# Minibinder variants against a CarD family transcriptional regulator

The target is a CarD family transcriptional regulator from Brachybacterium muris.

Target sequence: MPTAAATTPAPARAPRAGSVLTHPFHGPVRVLSTRTRRVRGTSTEYVELEVIGESMRISVPLGRSEDVGLRDLLEEDQIMSILDQLAQPSPPPPARKETWARRMKQLEMRVQSRALSERVGVVRQILRESGSVPKSLAERRLLRSVLAPLAAEISIARRITLDEARDLMVAAALPEHAQAA

Starting binder sequence: MKRLSNAEALAELERLLGPDQKDDLLFLLRLDAPHPIIFTIKAKSGRVVEVEIGPSDESEDGIEVEYAREIAA

In silico complex, binder last:
């Protein structure tokens, strides 16, 4: 294995101050600065992020931005793809019955994968099976964790309100609920 | 000042944010947390709270709260 000479990609550089990125669970963020912080006795550089539209700041270790899942904001063609994916027919149900607990665990695992298509699929599944306000608190929290960040991105990209962006996503997954535009 | 235990830090977080905001935040961070995160958040009371969360091999959720404290707005 001649790996000693292989070029390892350079670690991610600090994003530029003022840049807007997306955090998979907190949504759009603006890069403020880097700071050295002492965490668990170790001095580490952190990227300071401001969550857009909320009174929240997050510090993420420098060089871990890809592990966190920070990415550029979606462009219009990607937004159209998300809306198209929400409108797709649901996959057939599993051949075997799932308990509620198993179903929730599978949904959570798909969310934790951070893959955009999995997260869109989770939104679609919960909306169609449980509606836009699921009765279960756990299911409402899970839906919010994936729907809110995506709606916030769409809101920024299309310059519409967060509620309007959420309504677009719900209407895509549940066309019969889109009557009052 | 000595660092809090996880149980003490969770209690302080609940005191500062209230149980609902704490539970919503921790649910979200459980989904996110392979790495240490420091964040500030404005509680519904108006307090500004700083929280440090990091990974834990000992916790069932894989995370632990290192501290929660009120800071100047």
């Amino acid at each position: 294995m001649p790996t000693a000479a292989a070029t390892t990609p350079a670690p991610a550089r600090a994003p530029r101050a003022g840049s807007v990125l997306t955090h998979p669970f907190h949504g759009p963020v603006r890069v403020l600065s880097t700071r050295t912080r002492r965490v668990r006795g170790t001095s580490t550089e952190y990227v300071e992020l401001e969550v857009i539209g909320e009174s929240m700041r997050i510090s993420v270790p420098l060089g871990r931005s890809e592990d966190v899942g920070l990415r550029d904001l979606l462009e219009e063609d990607q937004i159209m793809s998300i809306l198209d994916q929400l409108a797709q027919p649901s996959p057939p149900p599993p051949a075997r019955k799932e308990t509620w607990a198993r179903r929730m665990k599978q949904l959570e695992m798909r969310v934790q994968s951070r893959a955009l298509s999995e997260r869109v699929g989770v939104v679609r599944q919960i909306l169609r099976e449980s509606g836009s306000v699921p009765k279960s608190l756990a299911e409402r929290r899970l839906l919010r964790s994936v729907l809110a960040p995506l709606a916030a991105e769409i809101s920024i990209a299309r310059r519409i309100t967060l509620d309007e962006a959420r309504d677009l996503m719900v209407a895509a997954a549940l066309p019969e609920h889109a009557q009052a535009a | 000042m000595k660092r809090l235990s996880n149980a003490e830090a969770l209690a302080e977080l609940e005191r500062l944010l209230g149980p609902d905001q704490k539970d919503d935040l921790l649910f979200l961070l459980r989904l996110d947390a392979p790495h240490p995160i420091i964040f500030t958040i404005k509680a519904k009371s108006g307090r500004v709270v700083e929280v440090e969360i990091g990974p834990s091999d000992e916790s069932e959720d894989g995370i632990e709260v290192e501290y929660a404290r009120e800071i100047a707005a």

All complexes here are modeled, and the binding outcomes drawn from them are predictions, not measurements.

## 1. I38->L/K42->G

The modeled complex suggests that I38->L/K42->G leaves binding about level with the parent, the best design so far, which remains the starting binder. In the binder's first strand, L38 preserves the contact with target R37 and the backbone hydrogen bond to target S59. G42 loses its backbone bond to target S55, though new contacts elsewhere may compensate.

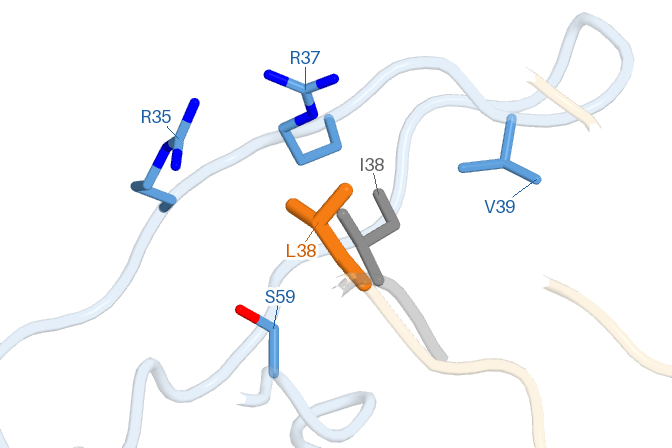
I38->L near target R37, V39 and S59, with the old side chain gray, the new one orange and target residues blue. Only one of the repeated predictions is pictured each time, with dashes for its possible hydrogen bonds; some don't hold up in repeat predictions, and the text doesn't count them.

## 2. I38->D

Carrying I38->D, the binder is predicted to be weaker than the parent. Aspartate forms a salt bridge with target R37 and keeps the backbone bond to target S59. Charge pairing appears to be a poor substitute for isoleucine's nonpolar packing, and I38 stays.

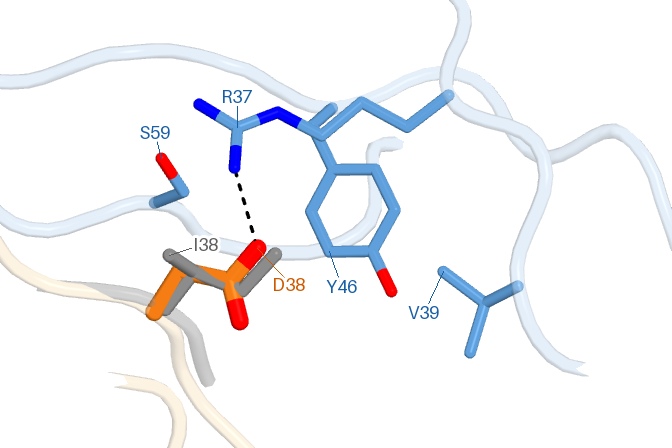
I38->D with target R37, V39, Y46 and S59.

## 3. G54->F

The expected effect of G54->F is that binding gets neither stronger nor weaker. Phenylalanine reaches from the second strand to target V39 and R40, where glycine has no stable contact. Binder L28 and F39 lose touch with target H26 and M56, respectively, perhaps canceling the gain. The parent stands.

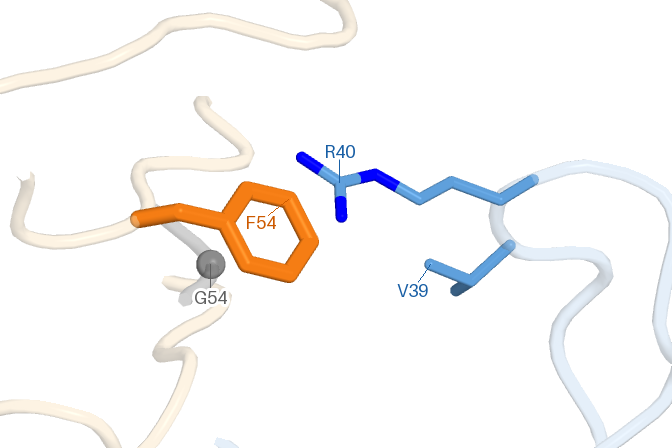
G54->F beside target V39 and R40.

## 4. R30->H

In the model, R30->H makes little difference to binding and is not kept. On the binder's second helix, histidine replaces the salt bridge to target E108 with a hydrogen bond, and a backbone hydrogen bond to target Q112 appears. These polar contacts seem an even trade.

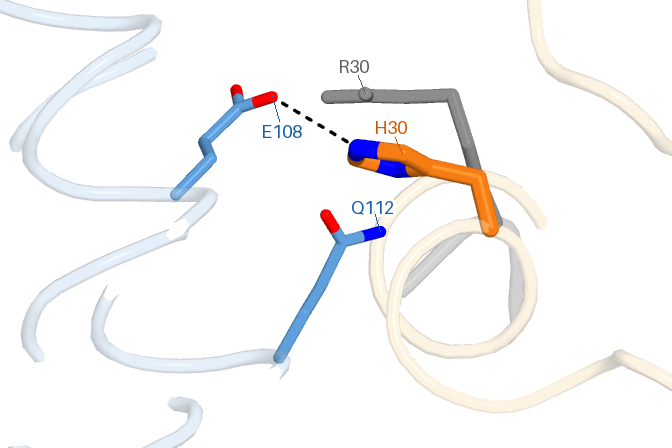
R30->H with target E108 and Q112.

## 5. L28->S

With L28->S, the binder is expected to hold less tightly than the parent, so the swap is dropped. L28, on the second helix, rests against target F25, H26 and S145. Serine may be too short to reach them, but this variant cannot be placed reliably on the target.

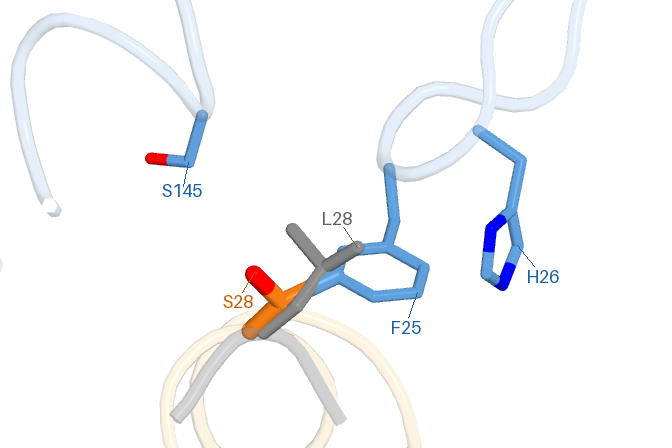
L28->S with target F25, H26 and S145.

## 6. K42->T/E52->L

The predicted effect of K42->T/E52->L is stronger binding, and this variant becomes the parent. T42 retains the backbone bond to target S55. In the second strand, L52 settles against target V39, which glutamate only grazes, while binder P36 gains contacts with target R40 and Y46. Leucine suits a nonpolar neighbor and threonine suits a strand, so either swap could contribute.

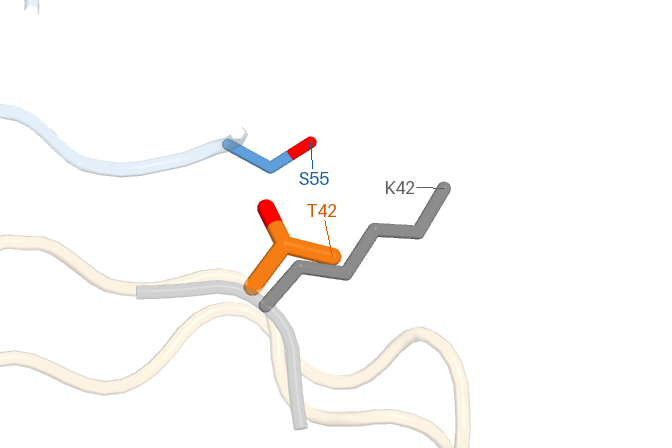
K42->T beside target S55.

## 7. L31->T/D32->V

Modeling suggests that L31->T/D32->V loosens binding, and the parent stays. At the end of the second helix, T31 still meets target F25 and Q112 but no longer E108. In the following loop, V32 gives up both target F25 and the salt bridge to target R114. Lost packing and lost charge pairing may both matter.

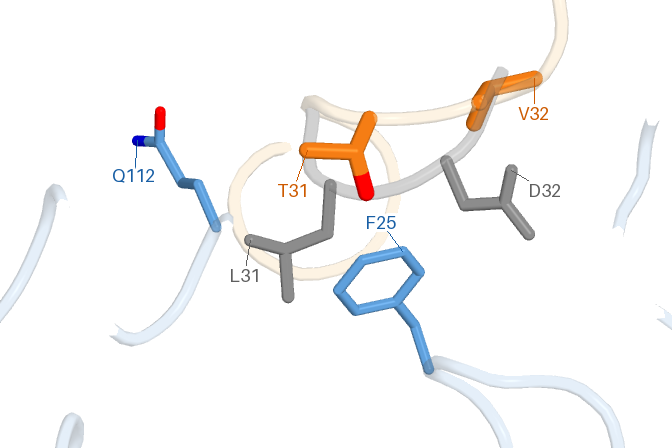
L31->T/D32->V near target F25 and Q112, with the old binder laid onto the new pose.

## 8. I38->H/L52->F

Carrying I38->H/L52->F, the design is computed to bind more weakly than the parent and is set aside. H38 keeps target R37 and S59 but loses Y46, which I38 touches in this parent. F52 contacts target V39, as leucine does. Binder P36 loses target V39, R40 and Y46, suggesting that one or both rings disturb the local fit.

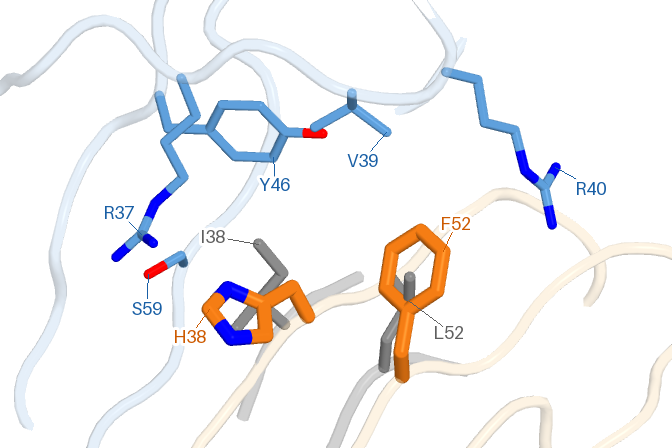
I38->H/L52->F among target R37, V39, R40, Y46 and S59.

## 9. R30->E/E50->D

The expected result of R30->E/E50->D is much weaker binding, so neither swap is kept. In the parent, R30 pairs with target E108, and second-strand E50 with target R37. E30 would face a like charge and D50 has less reach, but without a dependable pose for the variant both explanations are tentative.

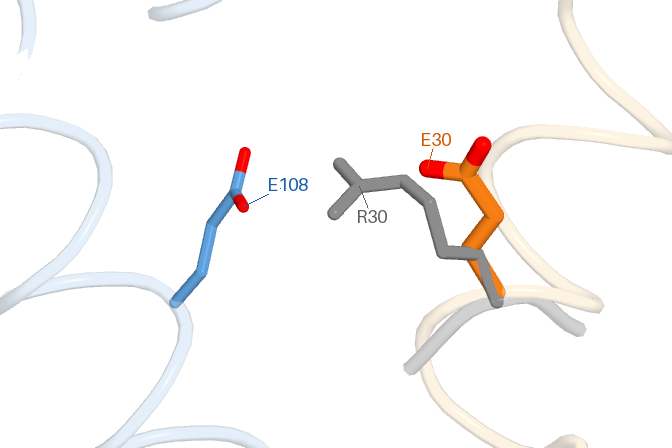
R30->E with target E108.

## 10. P34->T/G54->V

The modeled complex suggests that P34->T/G54->V tightens binding, making this the new parent. V54 lies against target R40, which glycine hardly reaches. Loop residue T34 stays at the fringe of the interface, while binder D32 regains a backbone hydrogen bond to target R114. Added packing, valine's preference for strands or a freer loop could each help.

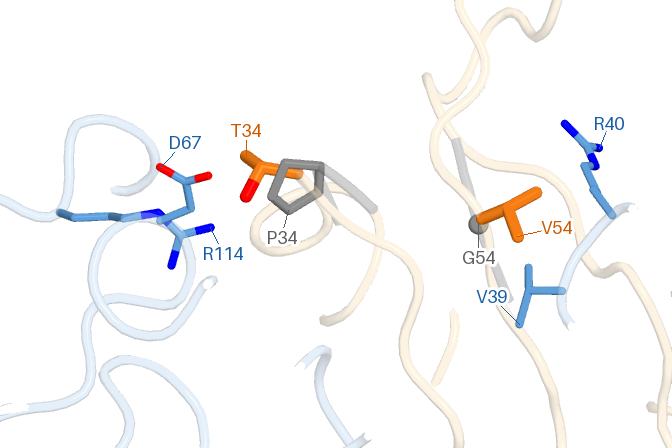
P34->T/G54->V with target V39, R40, D67 and R114.

## 11. H35->M/E50->D

With H35->M/E50->D, predicted binding is about the same as for the parent, which is retained. In the loop, M35 keeps target P61 and V68 and exchanges V60 for R64 and D67. The shorter D50 loses the salt bridge to target R37, while binder D23 gains one with target R141. These changes may balance out.

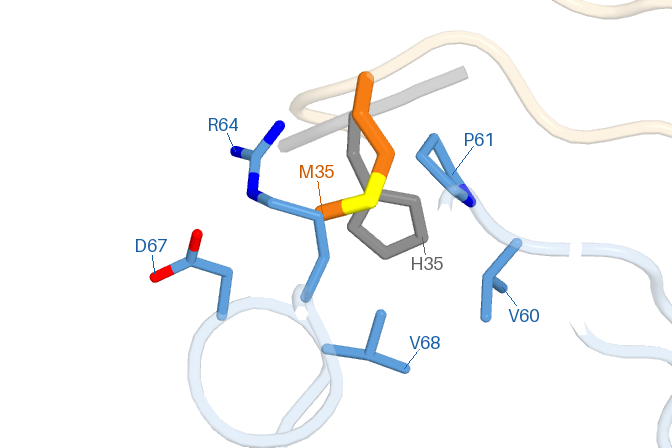
H35->M among target V60, P61, R64, D67 and V68.

## 12. L29->Y

The computed effect of L29->Y is that binding gets much stronger, and the swap is carried forward. Neither side chain at this second-helix position makes a lasting target contact, so direct contacts do not explain the gain. Binder I37 now lies against target I58 and V60, hinting at an indirect effect on how the first strand sits.

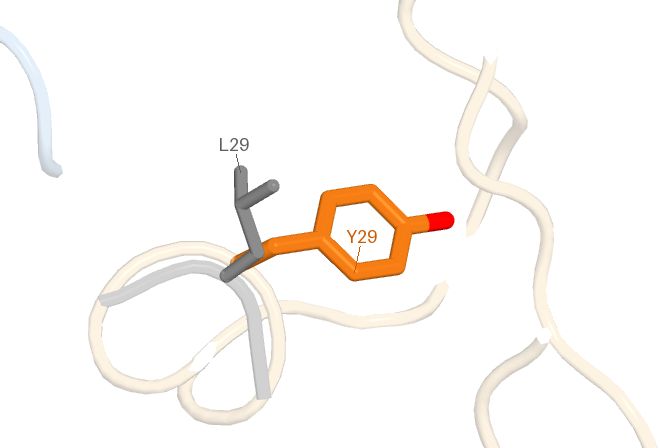
L29->Y, with no target residue close enough to be drawn.

## 13. L31->S/E64->S

The model indicates that L31->S/E64->S weakens binding, leaving the parent in place. L31 nestles against target F25 and L142, whereas the small, polar S31 only skims that area. In the third strand, S64 loses the salt bridge to target R40. Either loss could account for the decline.

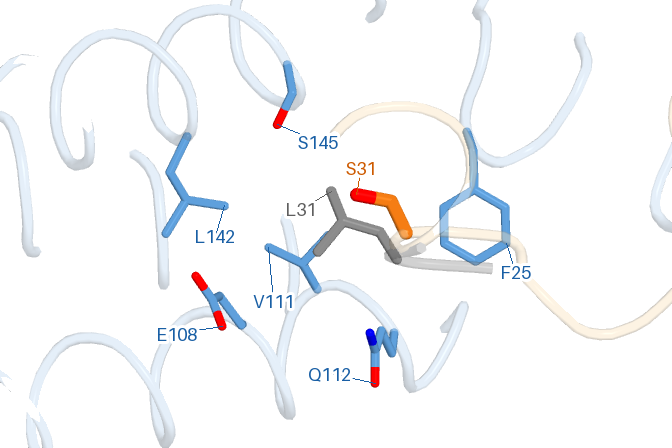
L31->S with target F25, E108, V111, Q112, L142 and S145.

## 14. D32->I/I38->W

Carrying D32->I/I38->W, the binder is predicted to be far weaker than the parent, and the pair is dropped. I32 still touches target F25 but cannot form the salt bridge to target R114. W38 adds target V39 to its neighbors, yet binder L31 loses target F25 and L142. The missing charge, the extra bulk or both may unseat the helix.

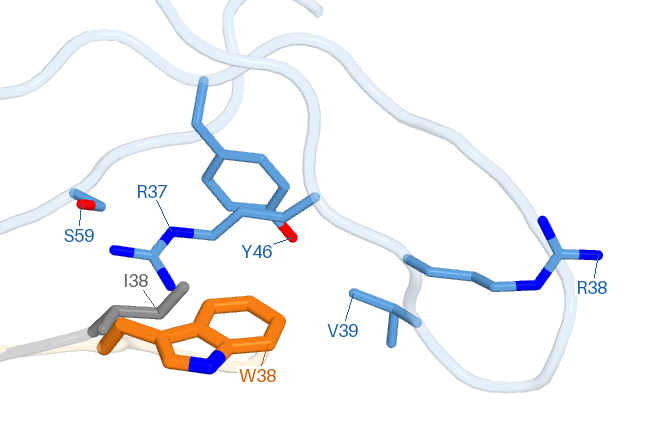
I38->W among target R37, R38, V39, Y46 and S59.

## 15. L28->R

The expected effect of L28->R is stronger binding, and this variant takes over as parent. Arginine gives up target F25 and S145 but lies along target H26 and M56, hydrogen bonds to that histidine and forms a salt bridge with target E54. Its long stem probably supplies packing while its charged tip adds interactions that leucine cannot make.

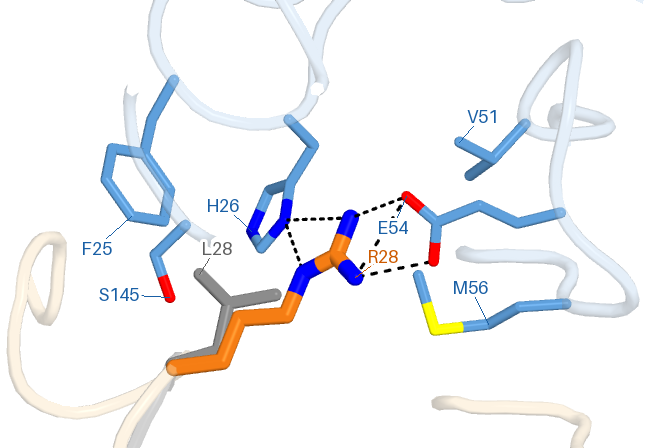
L28->R with target F25, H26, E54, M56 and S145.

## 16. R28->E/E50->G

Modeling suggests that R28->E/E50->G loosens binding greatly, so the parent stands. E28 would put an acid near target E54, and G50 removes the side chain that pairs with target R37. Losing both salt bridges is a plausible cause, though the variant's position on the target is too uncertain to confirm it.

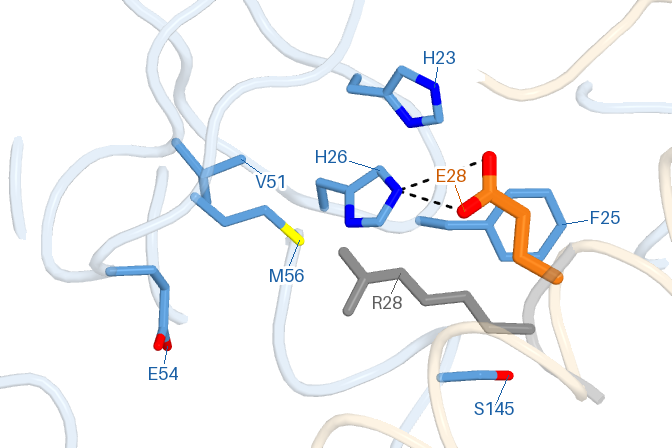
R28->E with target F25, H26, E54 and M56.

## 17. I41->M

With I41->M, the design is predicted to bind much as the parent does, and the swap is not adopted. Both side chains reach from the first strand to target M56, suggesting that this nonpolar contact tolerates a branched or an unbranched shape.

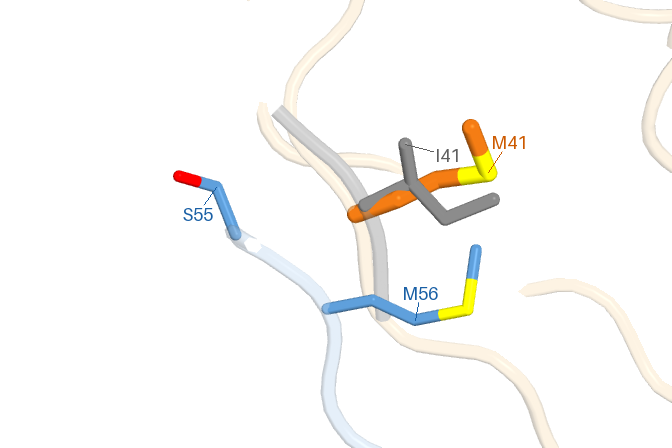
I41->M beside target S55 and M56.

## The best design and what the target favors

The best design is variant 15, which carries L28->R/L29->Y/P34->T/K42->T/E52->L/G54->V. Its interface is modeled with confidence, and it is predicted to bind far more strongly than the starting binder.

Final binder sequence: MKRLSNAEALAELERLLGPDQKDDLLFRYRLDATHPIIFTITAKSGRVVEVLIVPSDESEDGIEVEYAREIAA

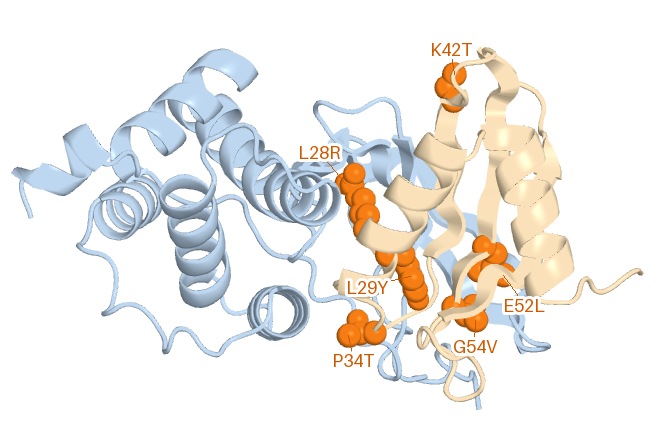
The whole final complex, with the target pale blue, the binder pale orange and side chains that differ from the start as orange spheres.

The predictions favor a binder whose first strand pairs with the target backbone, I38 with target S59 and T40 with target R57. Nonpolar side chains at binder positions 37, 39 and 41 cover target M56 and I58. Position 38 suits isoleucine and appears to tolerate leucine. On the second strand, L52 and V54 cover target V39 and R40, although each is favored only as part of a paired swap.

Along the binder's second helix and following loop, the models favor packing surrounded by complementary charges. F27 and L31 share target L142, and L31 also meets target F25. Binder D24, R28 and D32 pair with target R141, E54 and R114, respectively. Position 30 accepts arginine or histidine, and tyrosine is strongly favored at 29 despite making no steady contact.

The predictions argue most directly against serine at binder position 28 and aspartate at 38. Paired swaps also suggest avoiding acids at 28 or 30, small polar residues at 31, nonpolar replacements for D32 and bulky rings at 38.